The target is the UPF0235 protein D6D85_11665, or possibly one domain of it. Its site combines strands, loops and a helical patch, with hydrophobic side chains lying among acidic ones. The binder is a nanobody of 126 residues.

Target sequence: MVELTLLEGSEMRVSILVIPNARKNEVVEEGDHLKVYVTAPPVHGRANEAVIEVLAEFFGIKKNKIRIIRGERSREKVVEIQK

Starting nanobody: EVQLLESGGGLVQPGGSLRLSCAASGFTFSKFFMSWVRQAPGKGPEWVSGIDKNGGNAYYADSVQGRFTISRDNSKNTLYLQMNSLRAEDTAVYYCARMLQLTNSGGNIKLIMLSRGQGTLVTVSS

Backbone model:
Amino acid sequence: MVELTLLEGSEMRVSILVIPNARKNEVVEEGDHLKVYVTAPPVHGRANEAVIEVLAEFFGIKKNKIRIIRGERSREKVVEIQK
Amino acid sequence: EVQLLESGGGLVQPGGSLRLSCAASGFTFSKFFMSWVRQAPGKGPEWVSGIDKNGGNAYYADSVQGRFTISRDNSKNTLYLQMNSLRAEDTAVYYCARMLQLTNSGGNIKLIMLSRGQGTLVTVSS
């Protein structure tokens, strides 16, 4: 079964797993979440701007449309994306 | 910046054919599941067809199965929809859509529309 969710007109929440010290910045779909590779070292809390920048590029939206709503100091996070 | 530019729409008689194209830029085309979504006047959007990243698997809504063929050319960053045996109910604005593909905990495929173009109007009328 294919379930369609439109980004337009609503917020959406996506689970992510952050992989620090990567060779390149990258976002990969994996199961029910996104793997977000960042070249930055694992600096809790302070690496979140790098994650938001990588996600903004991936989604094609401005950084201020993305916020971390859960797991701010964890590799496992939930992000909220607004139109 | 992501851009998706649909073309190929127009007026066609029932039973006729049209081929839609979508030119993609501003992202790595080959890394995304792509779809066609249509919206008839006064109705909500309807997913029509989708195709995986390498073009190996194509998916269709029941309403178009056997009549429409989705394809992609990753070397040209282009998505296509061949529409045959067109019917009045196929009248809609057709959008090229870039999708996020995830799997729900039950193993069902979940598609999230990340971006779409301006659309191209297809009118099927006598």

Every structure and every effect on binding described here comes from computational prediction, not from laboratory measurement. Residues are numbered sequentially along each chain, without an antibody scheme. Each candidate makes swaps in the working design, the best nanobody so far.

## Candidate 1

Q: Is isoleucine in place of Leu100, with arginine in place of Ile112, predicted to give the target a stronger partner than the starting nanobody?

A: No, a weaker one. In CDR3, Leu100 rests against target Glu29, Leu34 and Phe58, whereas isoleucine keeps Glu29 and trades the others for Met12 and Phe59. Arg112 retains the contact with target Met12, adds Thr5 and hydrogen-bonds to the Arg13 backbone. These contacts do not clearly explain the decline.

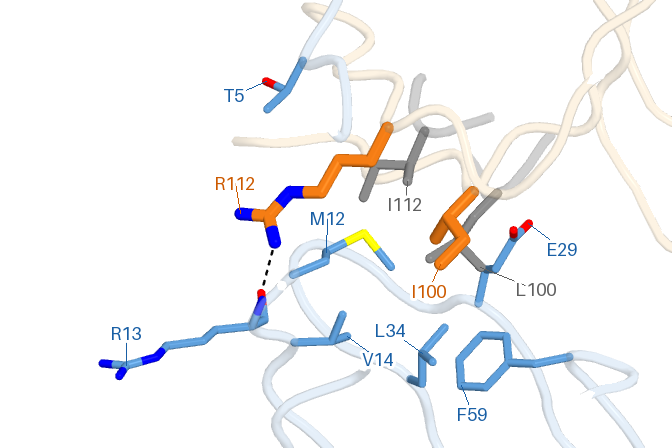
Isoleucine in place of Leu100 and arginine in place of Ile112 (old side chains gray, new orange), with target residues including Met12, Glu29 and Phe59 in blue. Only one of the repeated predictions is pictured each time, with dashes for its possible hydrogen bonds; some don't hold up in repeat predictions, and the text doesn't count them.

## Candidate 2

Q: Is a variant with glycine in place of Arg98 and aspartate in place of Ile109 worth synthesizing for tighter binding?

A: No, it is predicted to bind far worse. In the working design's CDR3, Arg98 hydrogen-bonds to the backbone of target Phe58 and Phe59, and Ile109 pairs backbones with target Glu3. The variant cannot be placed reliably. Glycine removes a side chain and aspartate brings negative charge near a glutamate, so either could be responsible.

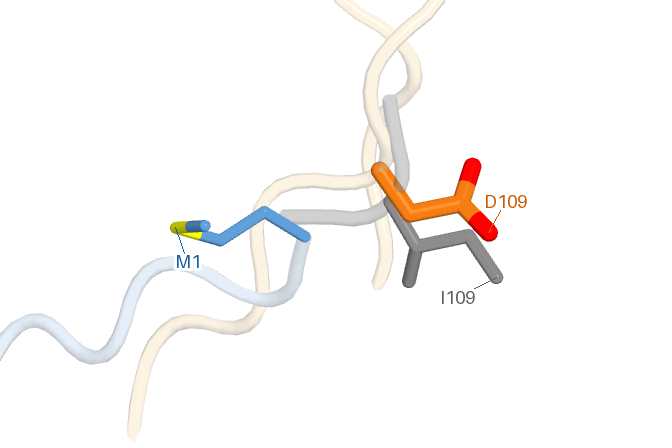
Aspartate in place of Ile109, with target Met1.

## Candidate 3

Q: What consequence does tyrosine in place of Phe32, with valine in place of Met99, have for binding?

A: Predicted binding becomes much weaker. Phe32 in CDR1 lies against target Phe58, while Met99 in CDR3 only grazes target Glu29. No dependable arrangement emerges after the swaps. An added hydroxyl might disturb the aromatic contact, or branched valine might reshape the loop.

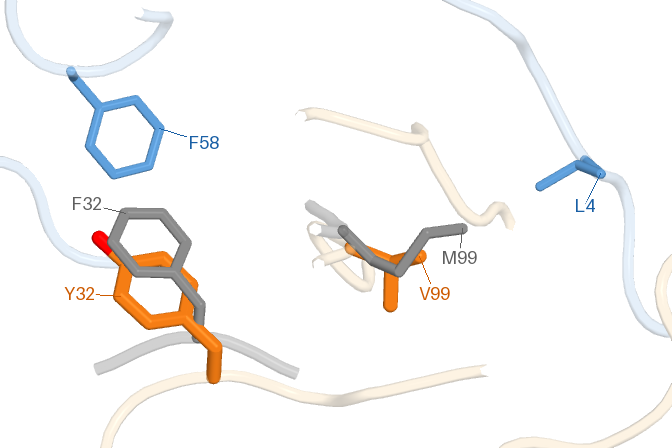
Tyrosine in place of Phe32 and valine in place of Met99, with target Leu4 and Phe58.

## Candidate 4

Q: What is the expected effect of tyrosine in place of Leu111 and arginine in place of Met113?

A: They are expected to diminish binding greatly. In CDR3, Leu111 touches target Leu4 and pairs backbones with Thr5, while Met113 meets target Glu8. Arginine near glutamate sounds attractive, but the variant's position is too uncertain to show any salt bridge. The larger side chains may fit poorly along this strand.

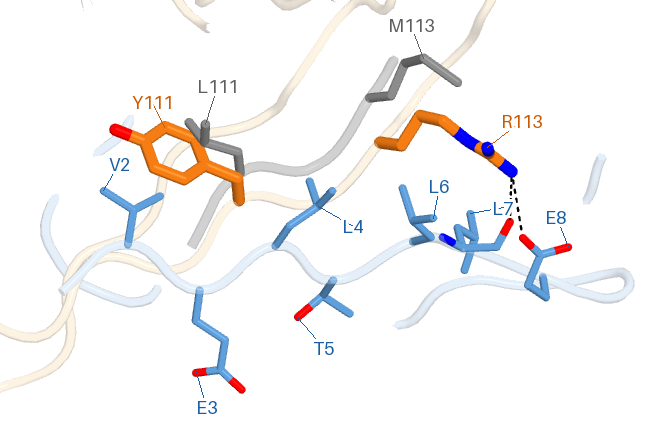
Tyrosine in place of Leu111 and arginine in place of Met113, with the target stretch from Val2 to Glu8.

## Candidate 5

Q: Does leucine in place of Arg98, with asparagine in place of Leu100, make a better or a worse binder?

A: A far worse binder is predicted, with no trustworthy placement on the target. Leucine's side chain cannot reproduce arginine's hydrogen bonds to the backbone of target Phe58 and Phe59. Polar asparagine is also probably a poor substitute for Leu100 against target Leu34 and Phe58.

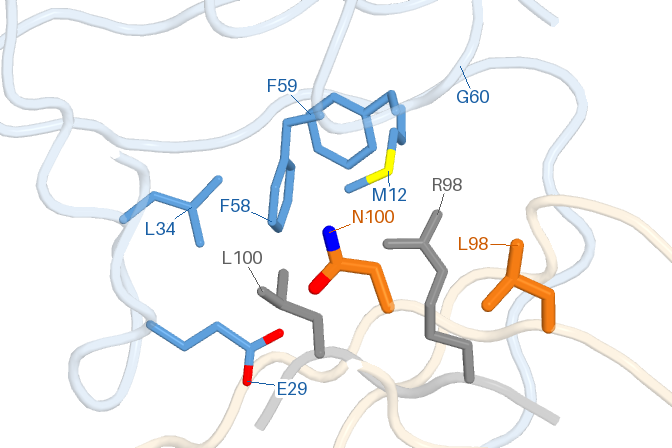
Leucine in place of Arg98 and asparagine in place of Leu100, with target Leu34, Phe58 and Phe59.

## Candidate 6

Q: What is the verdict on methionine in place of Phe32 and glutamine in place of Leu102: tighter, looser or the same?

A: Much looser, by prediction. The swaps remove the ring that meets target Phe58 and the CDR3 leucine that lies on target Asp32 and His33. The new complex is too uncertain to read, though losing either nonpolar shape could plausibly unsettle it.

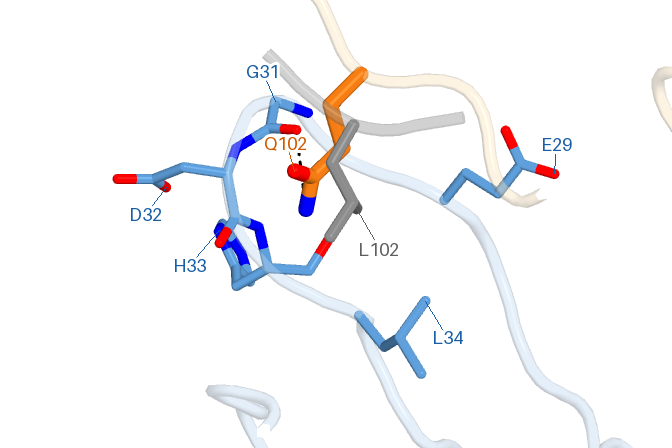
Glutamine in place of Leu102, with target Asp32, His33 and Leu34.

## Candidate 7

Q: Does proline in place of Lys31, with histidine in place of Leu111, give the target a stronger partner than the working design?

A: No, a much weaker one in the model, and it finds no clear seat. Proline removes a CDR1 positive charge near target Lys24, but also constrains the backbone. Histidine puts a polar ring where leucine meets target Leu4. Either cost might outweigh any relief from repulsion.

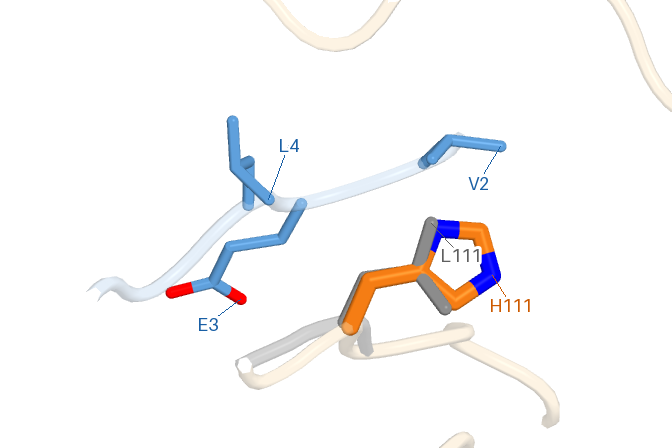
Histidine in place of Leu111, with target Val2, Glu3 and Leu4.

## Candidate 8

Q: If tighter binding is the goal, is aspartate in place of Leu100, with histidine in place of Met113, worth making?

A: No, it is expected to bind far worse. Leu100 sits among target Glu29, Leu34 and Phe58, where aspartate would probably face both a like charge and an oily environment. Without a reliable docked structure, it is unknown whether histidine keeps methionine's contact with target Glu8.

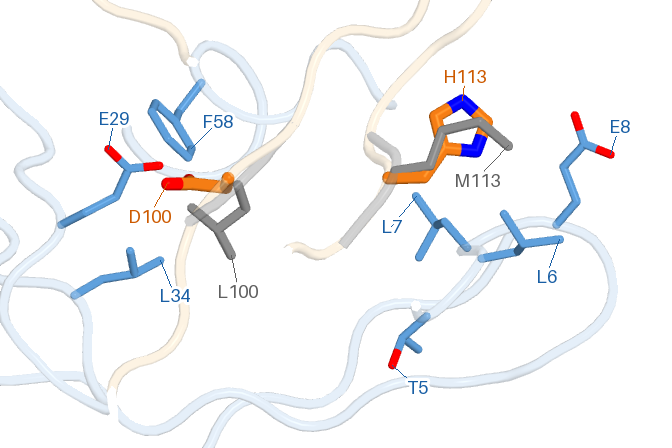
Aspartate in place of Leu100 and histidine in place of Met113, laid onto the earlier design's pose, with target Glu8, Glu29, Leu34 and Phe58.

## Candidate 9

Q: What happens to binding with leucine in place of Lys53 and glutamate in place of Thr103?

A: Computed binding becomes far weaker, and the nanobody's position is unresolved. Leucine cannot form the salt bridge that Lys53 in CDR2 makes with target Glu29. Thr103 in CDR3 touches and pairs backbones with target Gly31, so glutamate there may bring unwelcome charge to an acidic region.

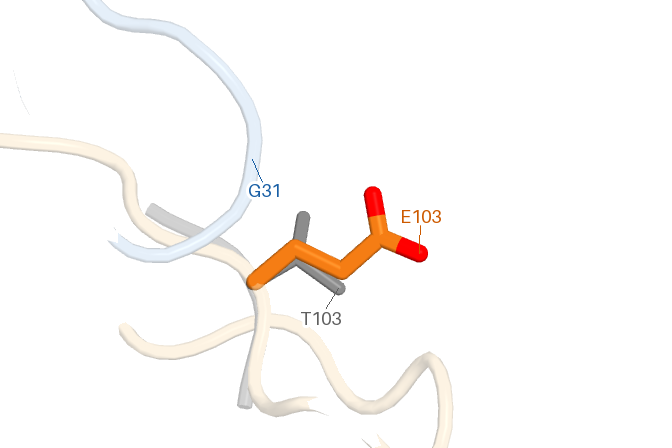
Glutamate in place of Thr103, with target Gly31.

## Candidate 10

Q: In short, what effect is expected from valine in place of Gln101 and phenylalanine in place of Leu102?

A: They are expected to enhance binding. CDR3 position 101 keeps its backbone hydrogen bond to target Glu29. Where Leu102 touches target Asp32 and His33, phenylalanine also reaches Glu29, Gly31 and Leu34. Elsewhere, binder Val37 gains target Leu4, while binder Leu100 and Thr103 lose some packing. The broad ring is a plausible cause, although its effect is not isolated. Both swaps enter the working design.

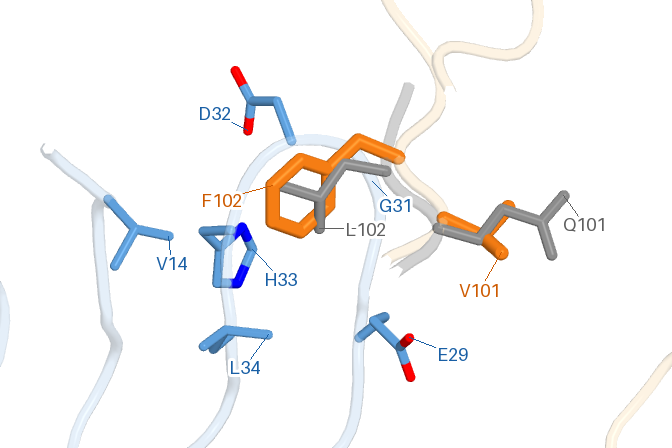
Valine in place of Gln101 and phenylalanine in place of Leu102, with target Glu29 and Gly31 through Leu34.

## Candidate 11

Q: Is the binder better or worse with phenylalanine in place of Thr103 and glutamine in place of Met113?

A: It is predicted to be far worse. Yet position 103 still pairs backbones with target Gly31, and Gln113 bonds to the backbone of target Thr5 and touches Leu6, just as Met113 now does. Binder Phe102 loses target Glu29, and binder Leu114 gives way to Ile112 at target Met12, but such shifts do not readily explain so large a drop.

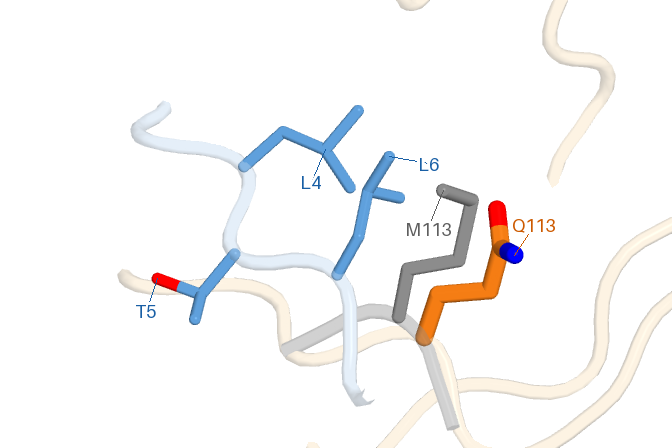
Glutamine in place of Met113, with target Leu4, Thr5 and Leu6.

## Candidate 12

Q: With leucine in place of Gly26 and phenylalanine in place of Leu114, is binding tighter, looser or the same?

A: Tighter, as modelled. Position 26 in CDR1 only brushes target Gly60 before and after. In CDR3, Phe114 keeps leucine's contacts with target Met12 and Phe59, adds Ile81 and Lys83, and hydrogen-bonds to Lys83 through its own backbone. The ring seems to fill this largely hydrophobic patch better, though Leu26 may contribute. Among other shifts, binder Lys31 gains target Phe58, and binder Leu100 moves from target Glu29 and Phe58 to Met12. Both swaps are carried forward.

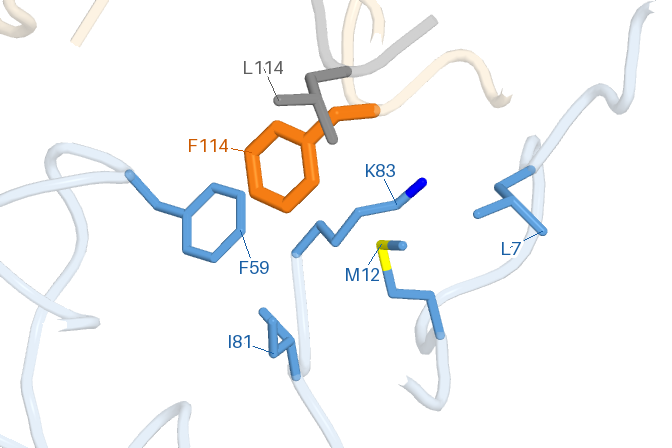
Phenylalanine in place of Leu114, with target Met12, Phe59, Ile81 and Lys83.

## Candidate 13

Q: Does the target get a stronger partner with tyrosine in place of Ile109 and isoleucine in place of Phe114?

A: No, a weaker one is predicted. Tyr109 gains contact with target Val2 and keeps the backbone pairing with Glu3, but loses that with Met1. Ile114 holds target Met12, Phe59 and the hydrogen bond to Lys83, yet no longer nestles against Ile81 or Lys83. Its shorter reach may be part of the cost.

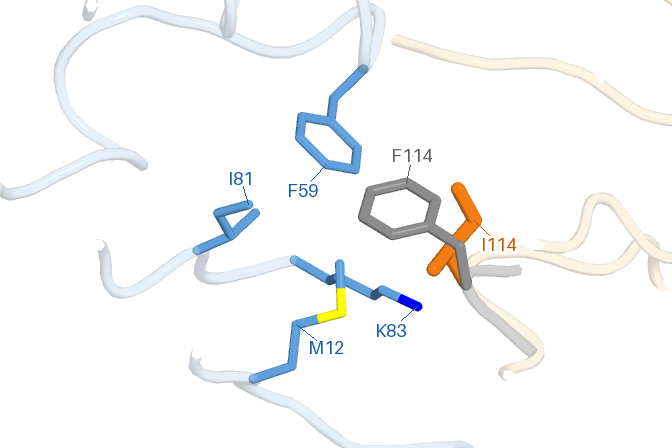
Isoleucine in place of Phe114, with target Met12, Phe59, Ile81 and Lys83.

## Candidate 14

Q: Is methionine in place of Phe102, with alanine in place of Leu111, worth synthesizing for a tighter grip?

A: No, its computed binding is far worse. Phe102 now spans target Val14, Glu29 and Gly31 through Leu34, while methionine covers only Gly31 through His33. Ala111 preserves the backbone bonds to target Glu3 and Thr5 but loses leucine's contact with Val2. This suggests that backbone pairing needs support from side-chain packing.

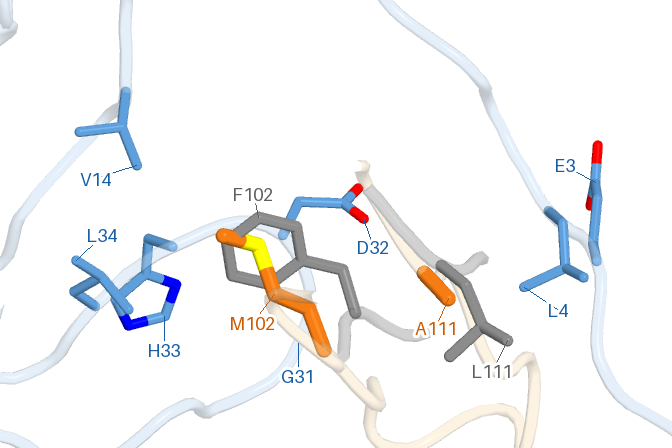
Methionine in place of Phe102 and alanine in place of Leu111, with target Glu3, Val14 and Gly31 through Leu34.

## Candidate 15

Q: What consequence follows from histidine in place of Phe32 and arginine in place of Lys53?

A: Modelled binding becomes much weaker. His32 stays against target Phe58 and even adds a hydrogen bond to its backbone, and Arg53 maintains the salt bridge to target Glu29. Binder Lys31 loses its contact with target Phe58, but the contacts leave the size of the decline unexplained.

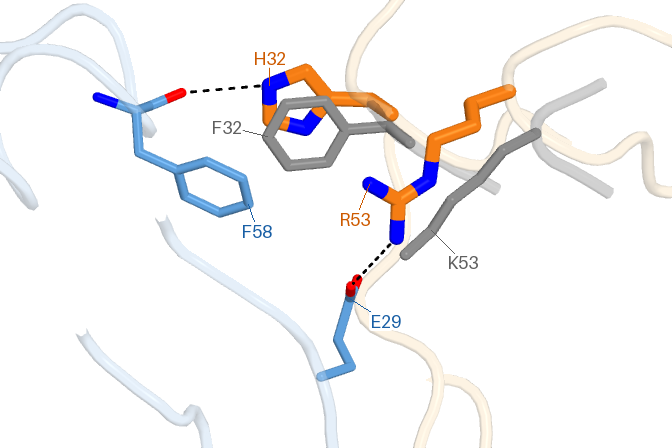
Histidine in place of Phe32 and arginine in place of Lys53, with target Glu29 and Phe58.

## Candidate 16

Q: How are isoleucine in place of Val101 and isoleucine in place of Phe102 expected to affect binding?

A: They are expected to diminish it sharply. The backbone bond from position 101 to target Glu29 survives. Ile102, however, reaches only target Gly31 and Asp32, giving up Val14, Glu29, His33 and Leu34, and binder Leu100 loses target Met12. Hydrophobicity alone seems a poor replacement for the ring's breadth.

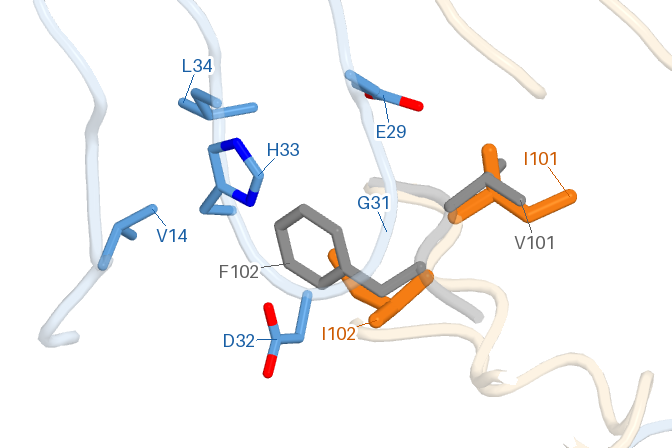
Isoleucine in place of both Val101 and Phe102, with target Val14, Glu29 and Gly31 through Leu34.

## Candidate 17

Q: Does glycine in place of Asn108, with alanine in place of Phe114, yield a better or a worse binder?

A: A far worse binder, according to the prediction. Asn108 in CDR3 merely skims target Met1, and glycine makes no consistent contact. Ala114 retains only target Phe59, losing Met12, Ile81 and Lys83, while neighbouring contacts rearrange. The vacated patch is the likelier cause, although glycine could also loosen the loop.

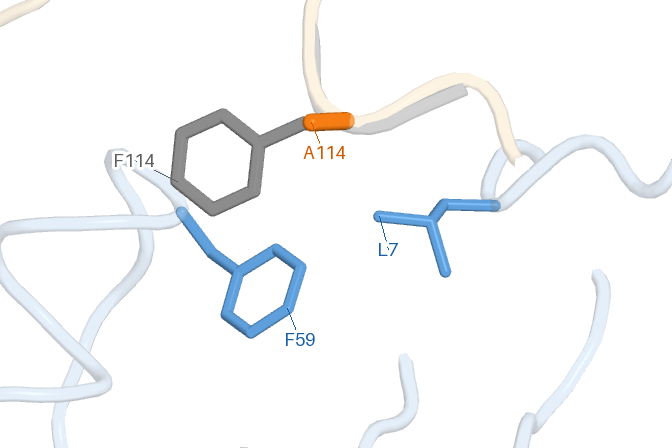
Alanine in place of Phe114, with the old binder laid onto the new pose beside target Leu7 and Phe59.

## What the target wants

The best design is candidate 12: EVQLLESGGGLVQPGGSLRLSCAASLFTFSKFFMSWVRQAPGKGPEWVSGIDKNGGNAYYADSVQGRFTISRDNSKNTLYLQMNSLRAEDTAVYYCARMLVFTNSGGNIKLIMFSRGQGTLVTVSS

It carries leucine in place of Gly26, valine in place of Gln101, and phenylalanine in place of both Leu102 and Leu114. It is predicted to bind far better than the starting nanobody, with moderate confidence in the modelled interface.

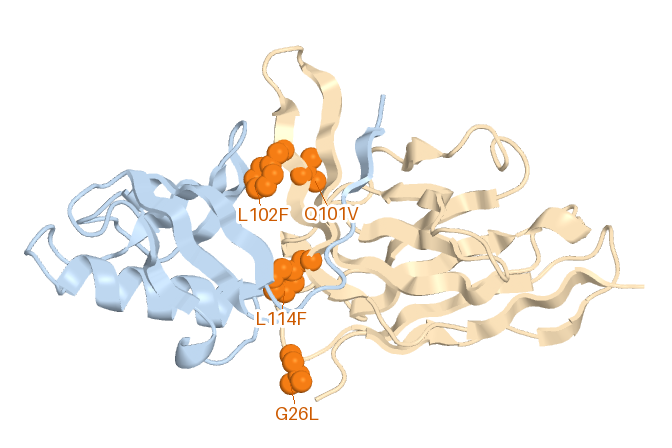
The final complex, with the target pale blue, the binder pale orange and side chains that differ from the start as orange spheres.

The predictions favor a CDR3 with broad aromatic side chains at 102 and 114. Phe102 covers target Val14 and the turn between Glu29 and Leu34, while Phe114 meets target Met12, Phe59, Ile81 and Lys83. Backbone hydrogen bonds tie binder positions 101 and 103 to target Glu29 and Gly31, and positions 109, 111 and 113 to the target's N-terminal strand.

Around these, the favored binder keeps nonpolar Phe32, Leu100, Leu111 and Met113, along with Arg98 at the backbone of target Phe59. Binder Lys53 and Arg116 supply positive partners for target Glu29 and Glu8, respectively.

The predictions argue against smaller or nonaromatic residues at 102 and 114, polar replacements at hydrophobic contacts, and new negative charge near the target's acids. Even conservative swaps that preserve contacts can fare badly. Because every candidate changes a pair of residues, each preference for a single position remains an inference.